Engineer: The target is a DUF551 domain-containing protein from Acinetobacter, possibly just one domain of it.

Target sequence: MKNTTRTEFLKLMNDNFGYPTDSWKRLKDGDVLPLNAQVMTIGKDDDGYFYHLCYDTFNGVNVFLKNMGVTHWHIVINR

Starting nanobody: QVQLQESGGGLVQAGGSLRLSCAASERKPDIKYRGWFRQGPGKEREFAAAIRRKKGTEYYADSVKGRFTISRDNDKNTVYLQMNSLKPDDTAVYYCAAVVRRKDGQPRFKFYEYYWGQGTQVTVSS

In silico complex, binder last:
């Protein structure tokens, strides 16, 4: 069953990993992904909401992430 | 863990062509995307090309569009990068990449992991 709402997804990201629901940075709002950083990304595709860990950011990764449906990112918290 | 093995790098004259290959070691990984990134001397690593495994949609950086072609052989779990009209600025270590869908105990969400190969050197002489 694929009925998870955006609100439920963000709550689970907070509950499981500690990312406050209002802390995510939008990929298109002038936020520049820091280079050589570890980031968590979130988004939605035809399979539903997703997240992934990007262990090493680099120039141009934002183009790839956007094409995958990534909408927001955050510096990794749970180290 | 997915392991990626690049091959096909080497030295080529400007204007020449080279074909890179990258095989994935995991038997039947749930791969969403395959791709190539590169890092030239004194430069940051940058995106070059990617392909969506299922639909076959291709993505290219502006710097390589029209000269590089990505393709895949899903039966061999291998991705290729055909590089034509090579320029000295294409000199770089080329890294194969895969985006793999994983399970993480959260069945309502999709977890993806990025994997990179060790890189293969491409040197374009003038």
């Amino acid at each position: 069953m694929k009925n998870t709402t955006r609100t439920e997804f963000l709550k689970l990201m907070n509950d499981n990993f500690g990312y406050p629901t209002d802390s995510w940075k939008r990929l298109k709002d002038g936020d520049v992904l820091p280079l050589n950083a570890q980031v968590m990304t979130i988004g939605k595709d035809d399979d539903g909401y997703f997240y992934h860990l990007c262990y090493d950011t680099f120039n141009g990764v934002n183009v790839f992430l956007k094409n995958m449906g990534v909408t927001h990112w955050h510096i990794v918290i749970n180290r | 863990q997915v392991q990626l093995q690049e091959s096909g790098g080497g030295l080529v004259q400007a204007g020449g062509s080279l074909r890179l290959s990258c095989a994935a070691s995991e038997r039947k990984p749930d791969i969403k995307y395959r791709g190539w990134f590169r890092q030239g001397p004194g430069k940051e690593r940058e995106f070059a090309a990617a392909i969506r495994r299922k639909k076959g949609t291709e993505y290219y950086a502006d710097s390589v569009k029209g000269r590089f072609t990505i393709s895949r052989d899903n039966d061999k779990n291998t991705v290729y990068l055909q590089m034509n009209s090579l320029k000295p600025d294409d000199t770089a270590v080329y890294y194969c990449a895969a985006v793999v869908r994983r399970k993480d105990g959260q069945p309502r969400f999709k977890f993806y992991e990025y994997y990179w190969g060790q890189g293969t050197q491409v040197t374009v002489s003038s």

What does the site look like?

Analyst: It combines a strand bearing Tyr49 to His52, an acidic stretch from Asp45 to Asp47, and hydrophobic helical surfaces around Leu12 and around Phe64 and Met68. The binder's CDR3 pairs with that strand, backbone to backbone. Both chains are numbered sequentially, without an antibody scheme. All structures and binding effects here are computed, not measured.

Engineer: Round one is R52K/K110P. Binder Arg52 forms a salt bridge with target Asp46, while binder Lys110 touches Asp47 and Phe50 and pairs with the backbone of Tyr49 and Tyr51. How does it look?

Analyst: Unremarkable, with predicted binding about unchanged, so the start remains the incumbent, our best so far. Lys52 keeps the bridge. Proline, lacking a backbone NH, pairs only with target Tyr51, but removes a positive charge near target Lys2, which may compensate.

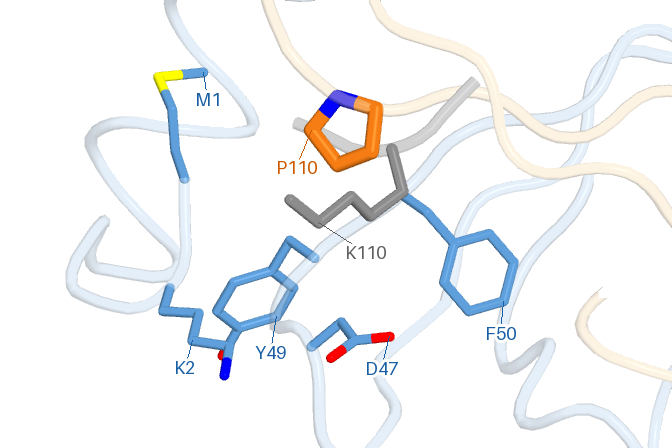
K110P near target Asp47, Tyr49 and Phe50, with the old side chain gray, the new one orange and target residues blue. Each close-up shows one of several predicted models, with close polar atoms joined by dashes; the text follows the consensus of the predictions, so the two can differ.

Engineer: Categorise A50W/D104G. Binder Ala50 rests against target Phe64, and binder Asp104 hydrogen-bonds to target Tyr51.

Analyst: Affinity-neutral in the model, so neither is adopted. Trp50 only grazes target Phe64 and Asn67, and Gly104 hardly reaches Tyr51. A new hydrogen bond from binder Lys110 to target Gly48's backbone may offset the losses.

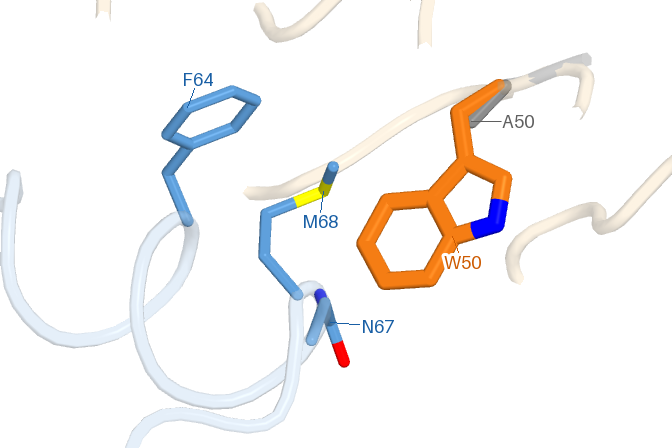
A50W near target Phe64, Asn67 and Met68, with the old binder overlaid on the new pose.

Engineer: Binder Tyr33, in CDR1, lies against target Phe64 and Met68. Is binding impaired by Y33M?

Analyst: No, it's predicted to be preserved, and the incumbent stands. Methionine covers both residues plus Asn67, so a flexible hydrophobic chain seems an adequate replacement. Binder Arg52 trades target Asp46 for Asn67's backbone.

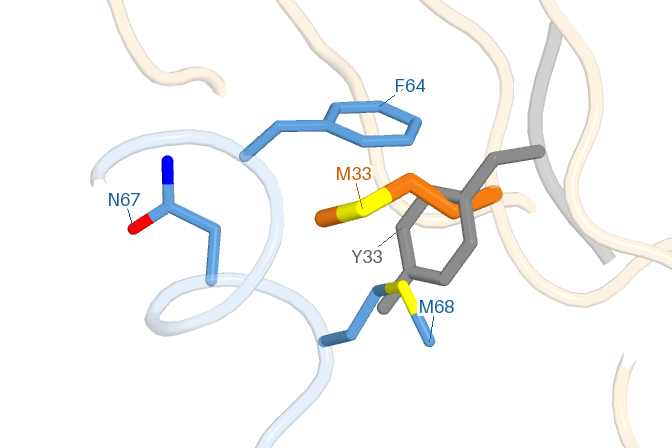
Y33M beside target Phe64, Asn67 and Met68.

Engineer: Y33W enlarges that same ring on target Phe64 and Met68. Keep or toss?

Analyst: Expected binding is unaffected, so Tyr33 stays. Tryptophan touches only Met68, and its extra bulk apparently buys nothing.

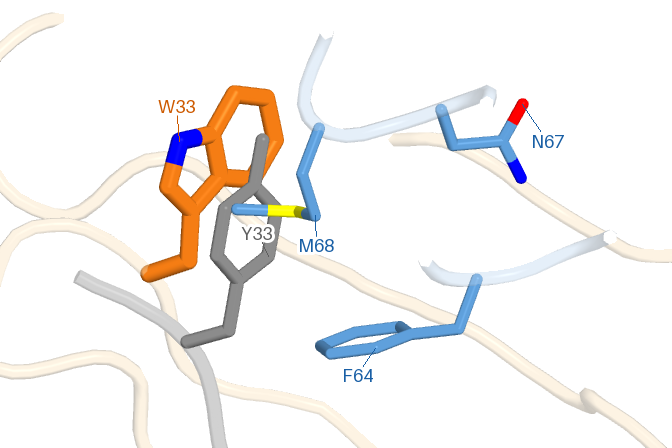
Y33W beside target Phe64, Asn67 and Met68.

Engineer: R52N replaces the binder arginine paired with target Asp46. Is the effect positive, negative or null?

Analyst: Null, as modelled, and we leave it out. Asn52 makes no stable contact, but binder Tyr33 picks up target Asn67 and binder Arg101 reaches Asp47. The salt bridge looks replaceable.

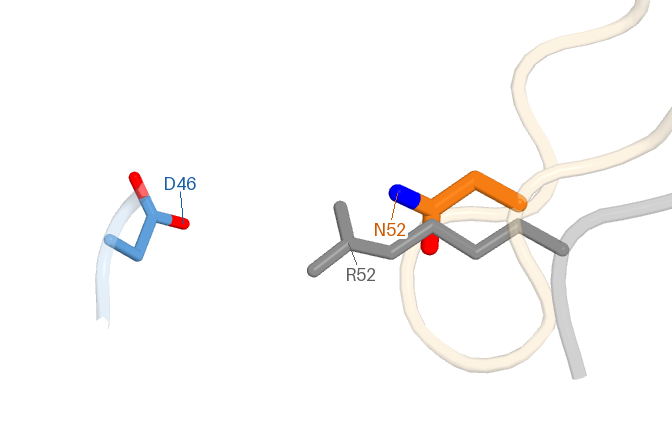
R52N near target Asp46.

Engineer: Binder Tyr59, in CDR2, leans on target Asn67. How does Y59D look?

Analyst: Predicted binding hardly moves, and the incumbent holds. Asp59 finds no lasting partner, while target Phe64 exchanges binder Ala50 and Val99 for Ala97 and Trp116. This edge seems to tolerate rearrangement.

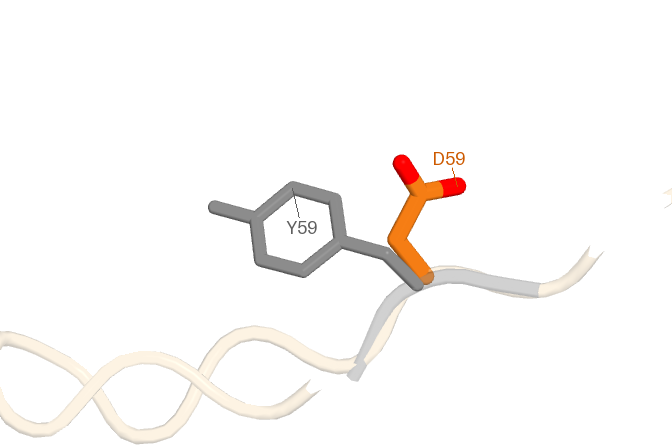
Y59D, with the old binder overlaid on the new pose and no target residue near enough to draw.

Engineer: Categorise R108G, where the binder's arginine bridges to target Glu8.

Analyst: Computed to be affinity-neutral, and not adopted. Glycine merely brushes target Thr4 and Tyr49. The lost bridge probably contributes little, as is common when water competes for both charges.

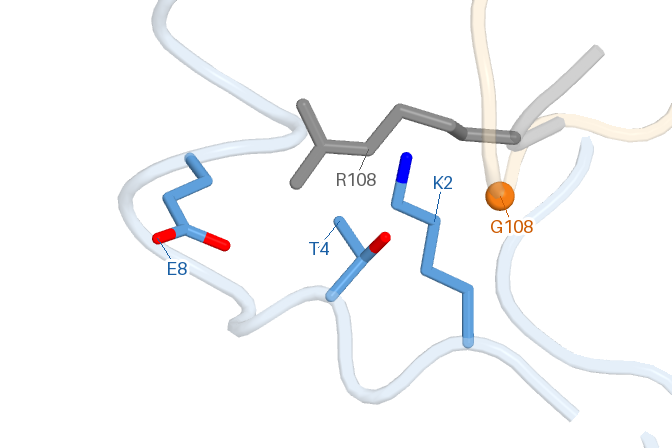
R108G near target Lys2, Thr4 and Glu8.

Engineer: Binder Phe109 sits among target Phe9, Leu12, Tyr49 and Tyr51. Is binding impaired by F109I?

Analyst: Not at all; it's predicted to be enhanced, making this the incumbent. Ile109 gives up Tyr49 but adds Met13, and binder Arg108 settles against target Leu12. A compact, branched side chain may fit between helix and strand better than a flat ring.

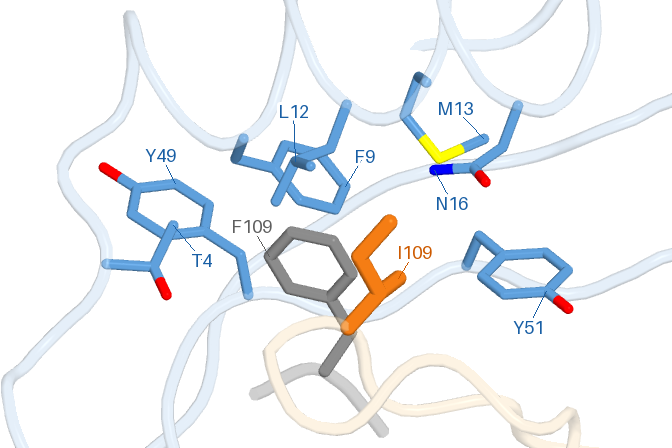
F109I among target Phe9, Leu12, Met13, Tyr49 and Tyr51.

Engineer: Binder Tyr112 hydrogen-bonds to target Asp45, packs against it and Phe50, and pairs with Tyr51's backbone. Y112M: keep or toss?

Analyst: Toss; modelled binding worsens. Methionine retains Phe50 and the pairing, and its backbone even bonds to target His52, but Asp45 is lost. Tyrosine probably suits this spot by offering both a ring and a hydroxyl.

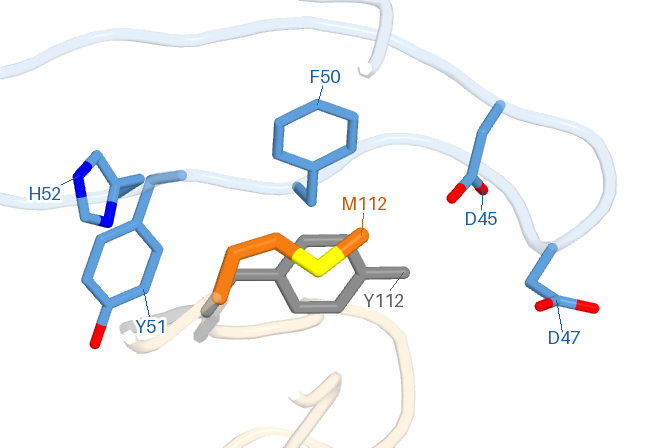
Y112M near target Asp45, Phe50, Tyr51 and His52.

Engineer: Binder Tyr114 contacts target His52, Phe64 and Leu65. Is Y114F positive, negative or null?

Analyst: Null by prediction, so tyrosine remains. Phenylalanine keeps those contacts and adds Met68, suggesting the hydroxyl does little.

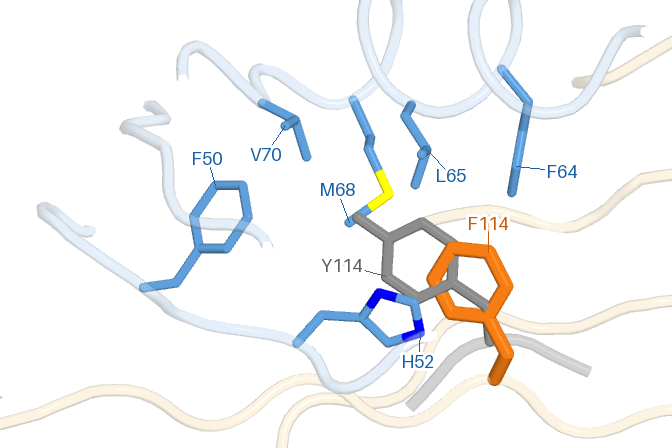
Y114F beside target His52, Phe64, Leu65 and Met68.

Engineer: How does Y114K look, replacing that ring on target His52, Phe64 and Leu65?

Analyst: Promising: predicted binding improves, and it joins F109I in the incumbent. Lysine loses Leu65, but still lies along His52 and Phe64 and forms a salt bridge with target Asp56. That charge pairing, unavailable to either ring, is the likely gain.

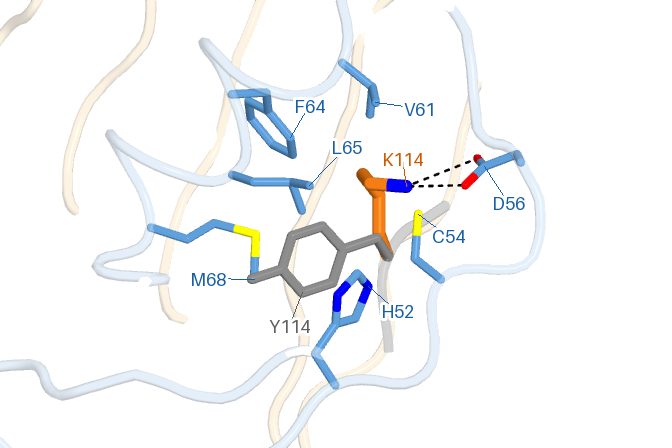
Y114K near target His52, Asp56 and Phe64.

Engineer: Categorise R52W/Y112V. Binder Arg52 bridges to target Asp46, and binder Tyr112 holds Asp45 and Phe50.

Analyst: Strongly affinity-reducing in the model, so both are dropped. Trp52 moves onto target Asn67 and Met68, Val112 keeps the strand contacts but loses Asp45, and binder Lys55 lets go of Asp46. Earlier rounds make position 112 the likelier cause, though this pair can't separate the two.

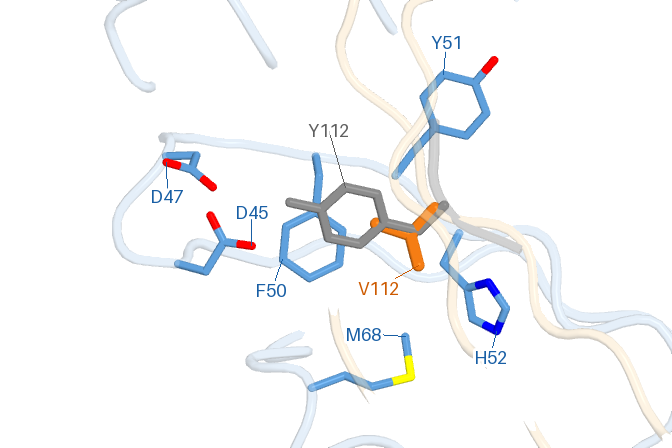
Y112V near target Asp45, Phe50, Tyr51 and His52.

Engineer: Binder Tyr33 now packs against target Met68 and hydrogen-bonds to its backbone. Is binding impaired by Y33K?

Analyst: Yes, the prediction is weaker binding, and Tyr33 stays. Lysine bonds to target Asn67's backbone but abandons Met68. Tyrosine, methionine and tryptophan all cover Met68, so this position probably needs hydrophobic contact.

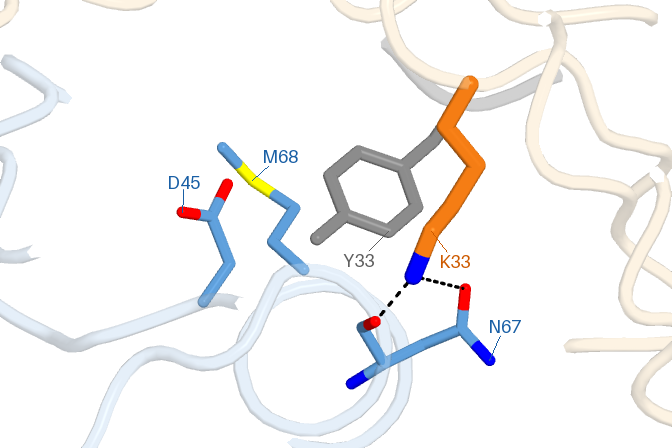
Y33K near target Asp45, Asn67 and Met68.

Engineer: I109L/Y112E: keep or toss? Binder Ile109 touches target Phe9, Leu12, Met13 and Tyr51, and Tyr112 still holds Asp45 and Phe50.

Analyst: Toss; expected binding is far worse. No reliable pose emerges, so there are no contacts to interpret. Glutamate beside target Asp45 and Asp47 would plausibly be repelled, but leucine's share is unknown.

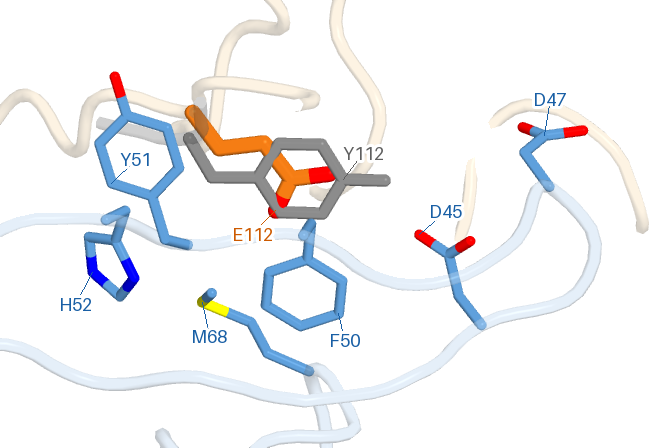
Y112E with target Asp45, Asp47, Phe50 and Tyr51.

Engineer: Binder Phe111 rests on target Tyr51. Is F111K positive, negative or null?

Analyst: Positive in the prediction, and it enters the incumbent. Lysine also rests on Tyr51. Binder Gln106 shifts from target Asn16 to Leu12, and binder Ile109 loses Phe9. These contacts don't explain the gain.

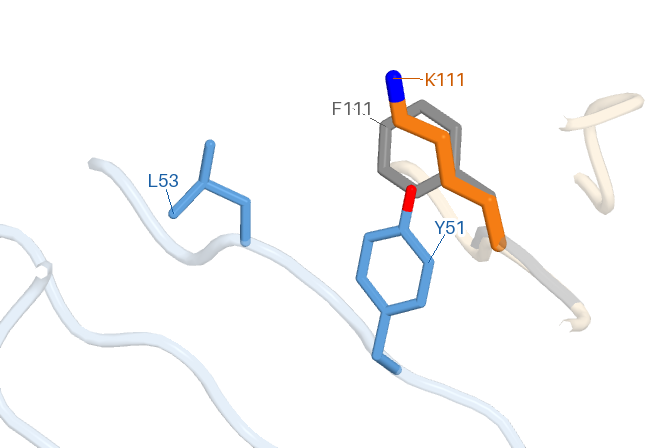
F111K beside target Tyr51 and Leu53.

Engineer: How does Y33M/I109V look? Binder Tyr33 packs and hydrogen-bonds at target Met68, while binder Ile109 now touches Leu12 and Tyr51.

Analyst: Promising: modelled binding improves, and both carry forward. Met33 spreads across target Phe64, Asn67 and Met68, and the smaller Val109 keeps both its partners. Broader helix coverage may help, but Y33M alone was neutral in an earlier design and I109V is untested alone, so neither gets the credit.

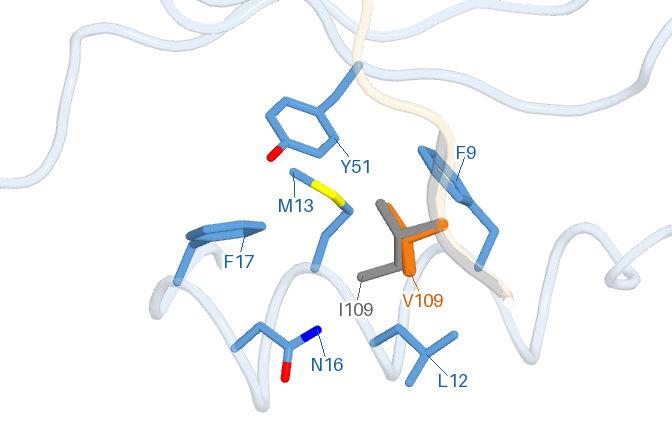
I109V near target Phe9, Leu12, Met13 and Tyr51.

Engineer: Categorise Y112Q. Binder Tyr112 hydrogen-bonds to target Asp45, packs against Asp45, Phe50 and Met68, and uses its backbone to bond with Tyr51 and His52.

Analyst: Sharply affinity-reducing, as computed, so tyrosine stays. Glutamine preserves those hydrogen bonds and the Phe50 contact, yet loses packing against Asp45 and Met68. The Asp45 hydrogen bond alone seems insufficient; the ring's shape and surface probably matter too.

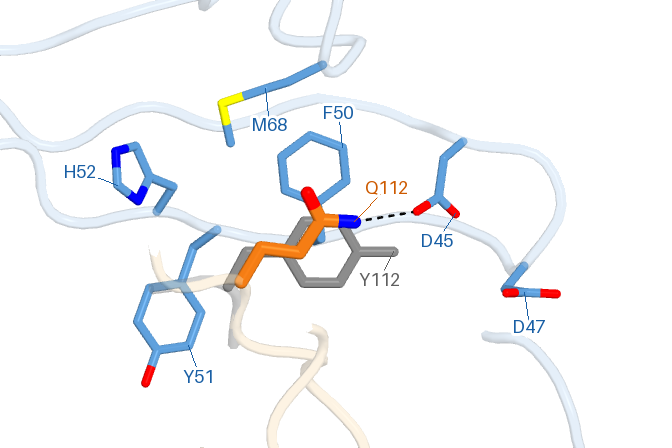
Y112Q near target Asp45, Phe50, His52 and Met68.

Engineer: Which design is best overall?

Analyst: The one carrying Y33M/I109V/F111K/Y114K. It is predicted to bind far better than the start, with a confidently modelled interface.

Final sequence: QVQLQESGGGLVQAGGSLRLSCAASERKPDIKMRGWFRQGPGKEREFAAAIRRKKGTEYYADSVKGRFTISRDNDKNTVYLQMNSLKPDDTAVYYCAAVVRRKDGQPRVKKYEKYWGQGTQVTVSS

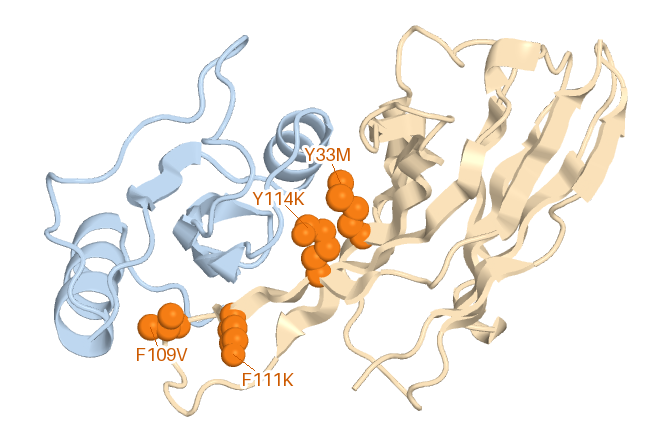
The final complex, with the target pale blue, the binder pale orange and side chains that differ from the start as orange spheres.

Engineer: What does this target want from a binder?

Analyst: The predictions favor a CDR3 paired with the backbone of target Tyr51, anchored by tyrosine at binder position 112 against Asp45, Phe50 and Met68. They favor a small branched hydrophobe at 109 against Leu12 and Tyr51, lysine at 111 on Tyr51, and lysine at 114 reaching Asp56. Position 33 suits a hydrophobic side chain over Met68, such as methionine. Binder Phe37, Phe47 and Trp116 cover target Phe58 and Phe64, though none was varied.

The binder's salt bridges from 52 and 108, and its ring at 59, look dispensable, and tryptophan at 33 or 50 brings no evident benefit. The model argues against lysine at 33 and, above all, against replacing Tyr112: every design that does so has weaker predicted binding.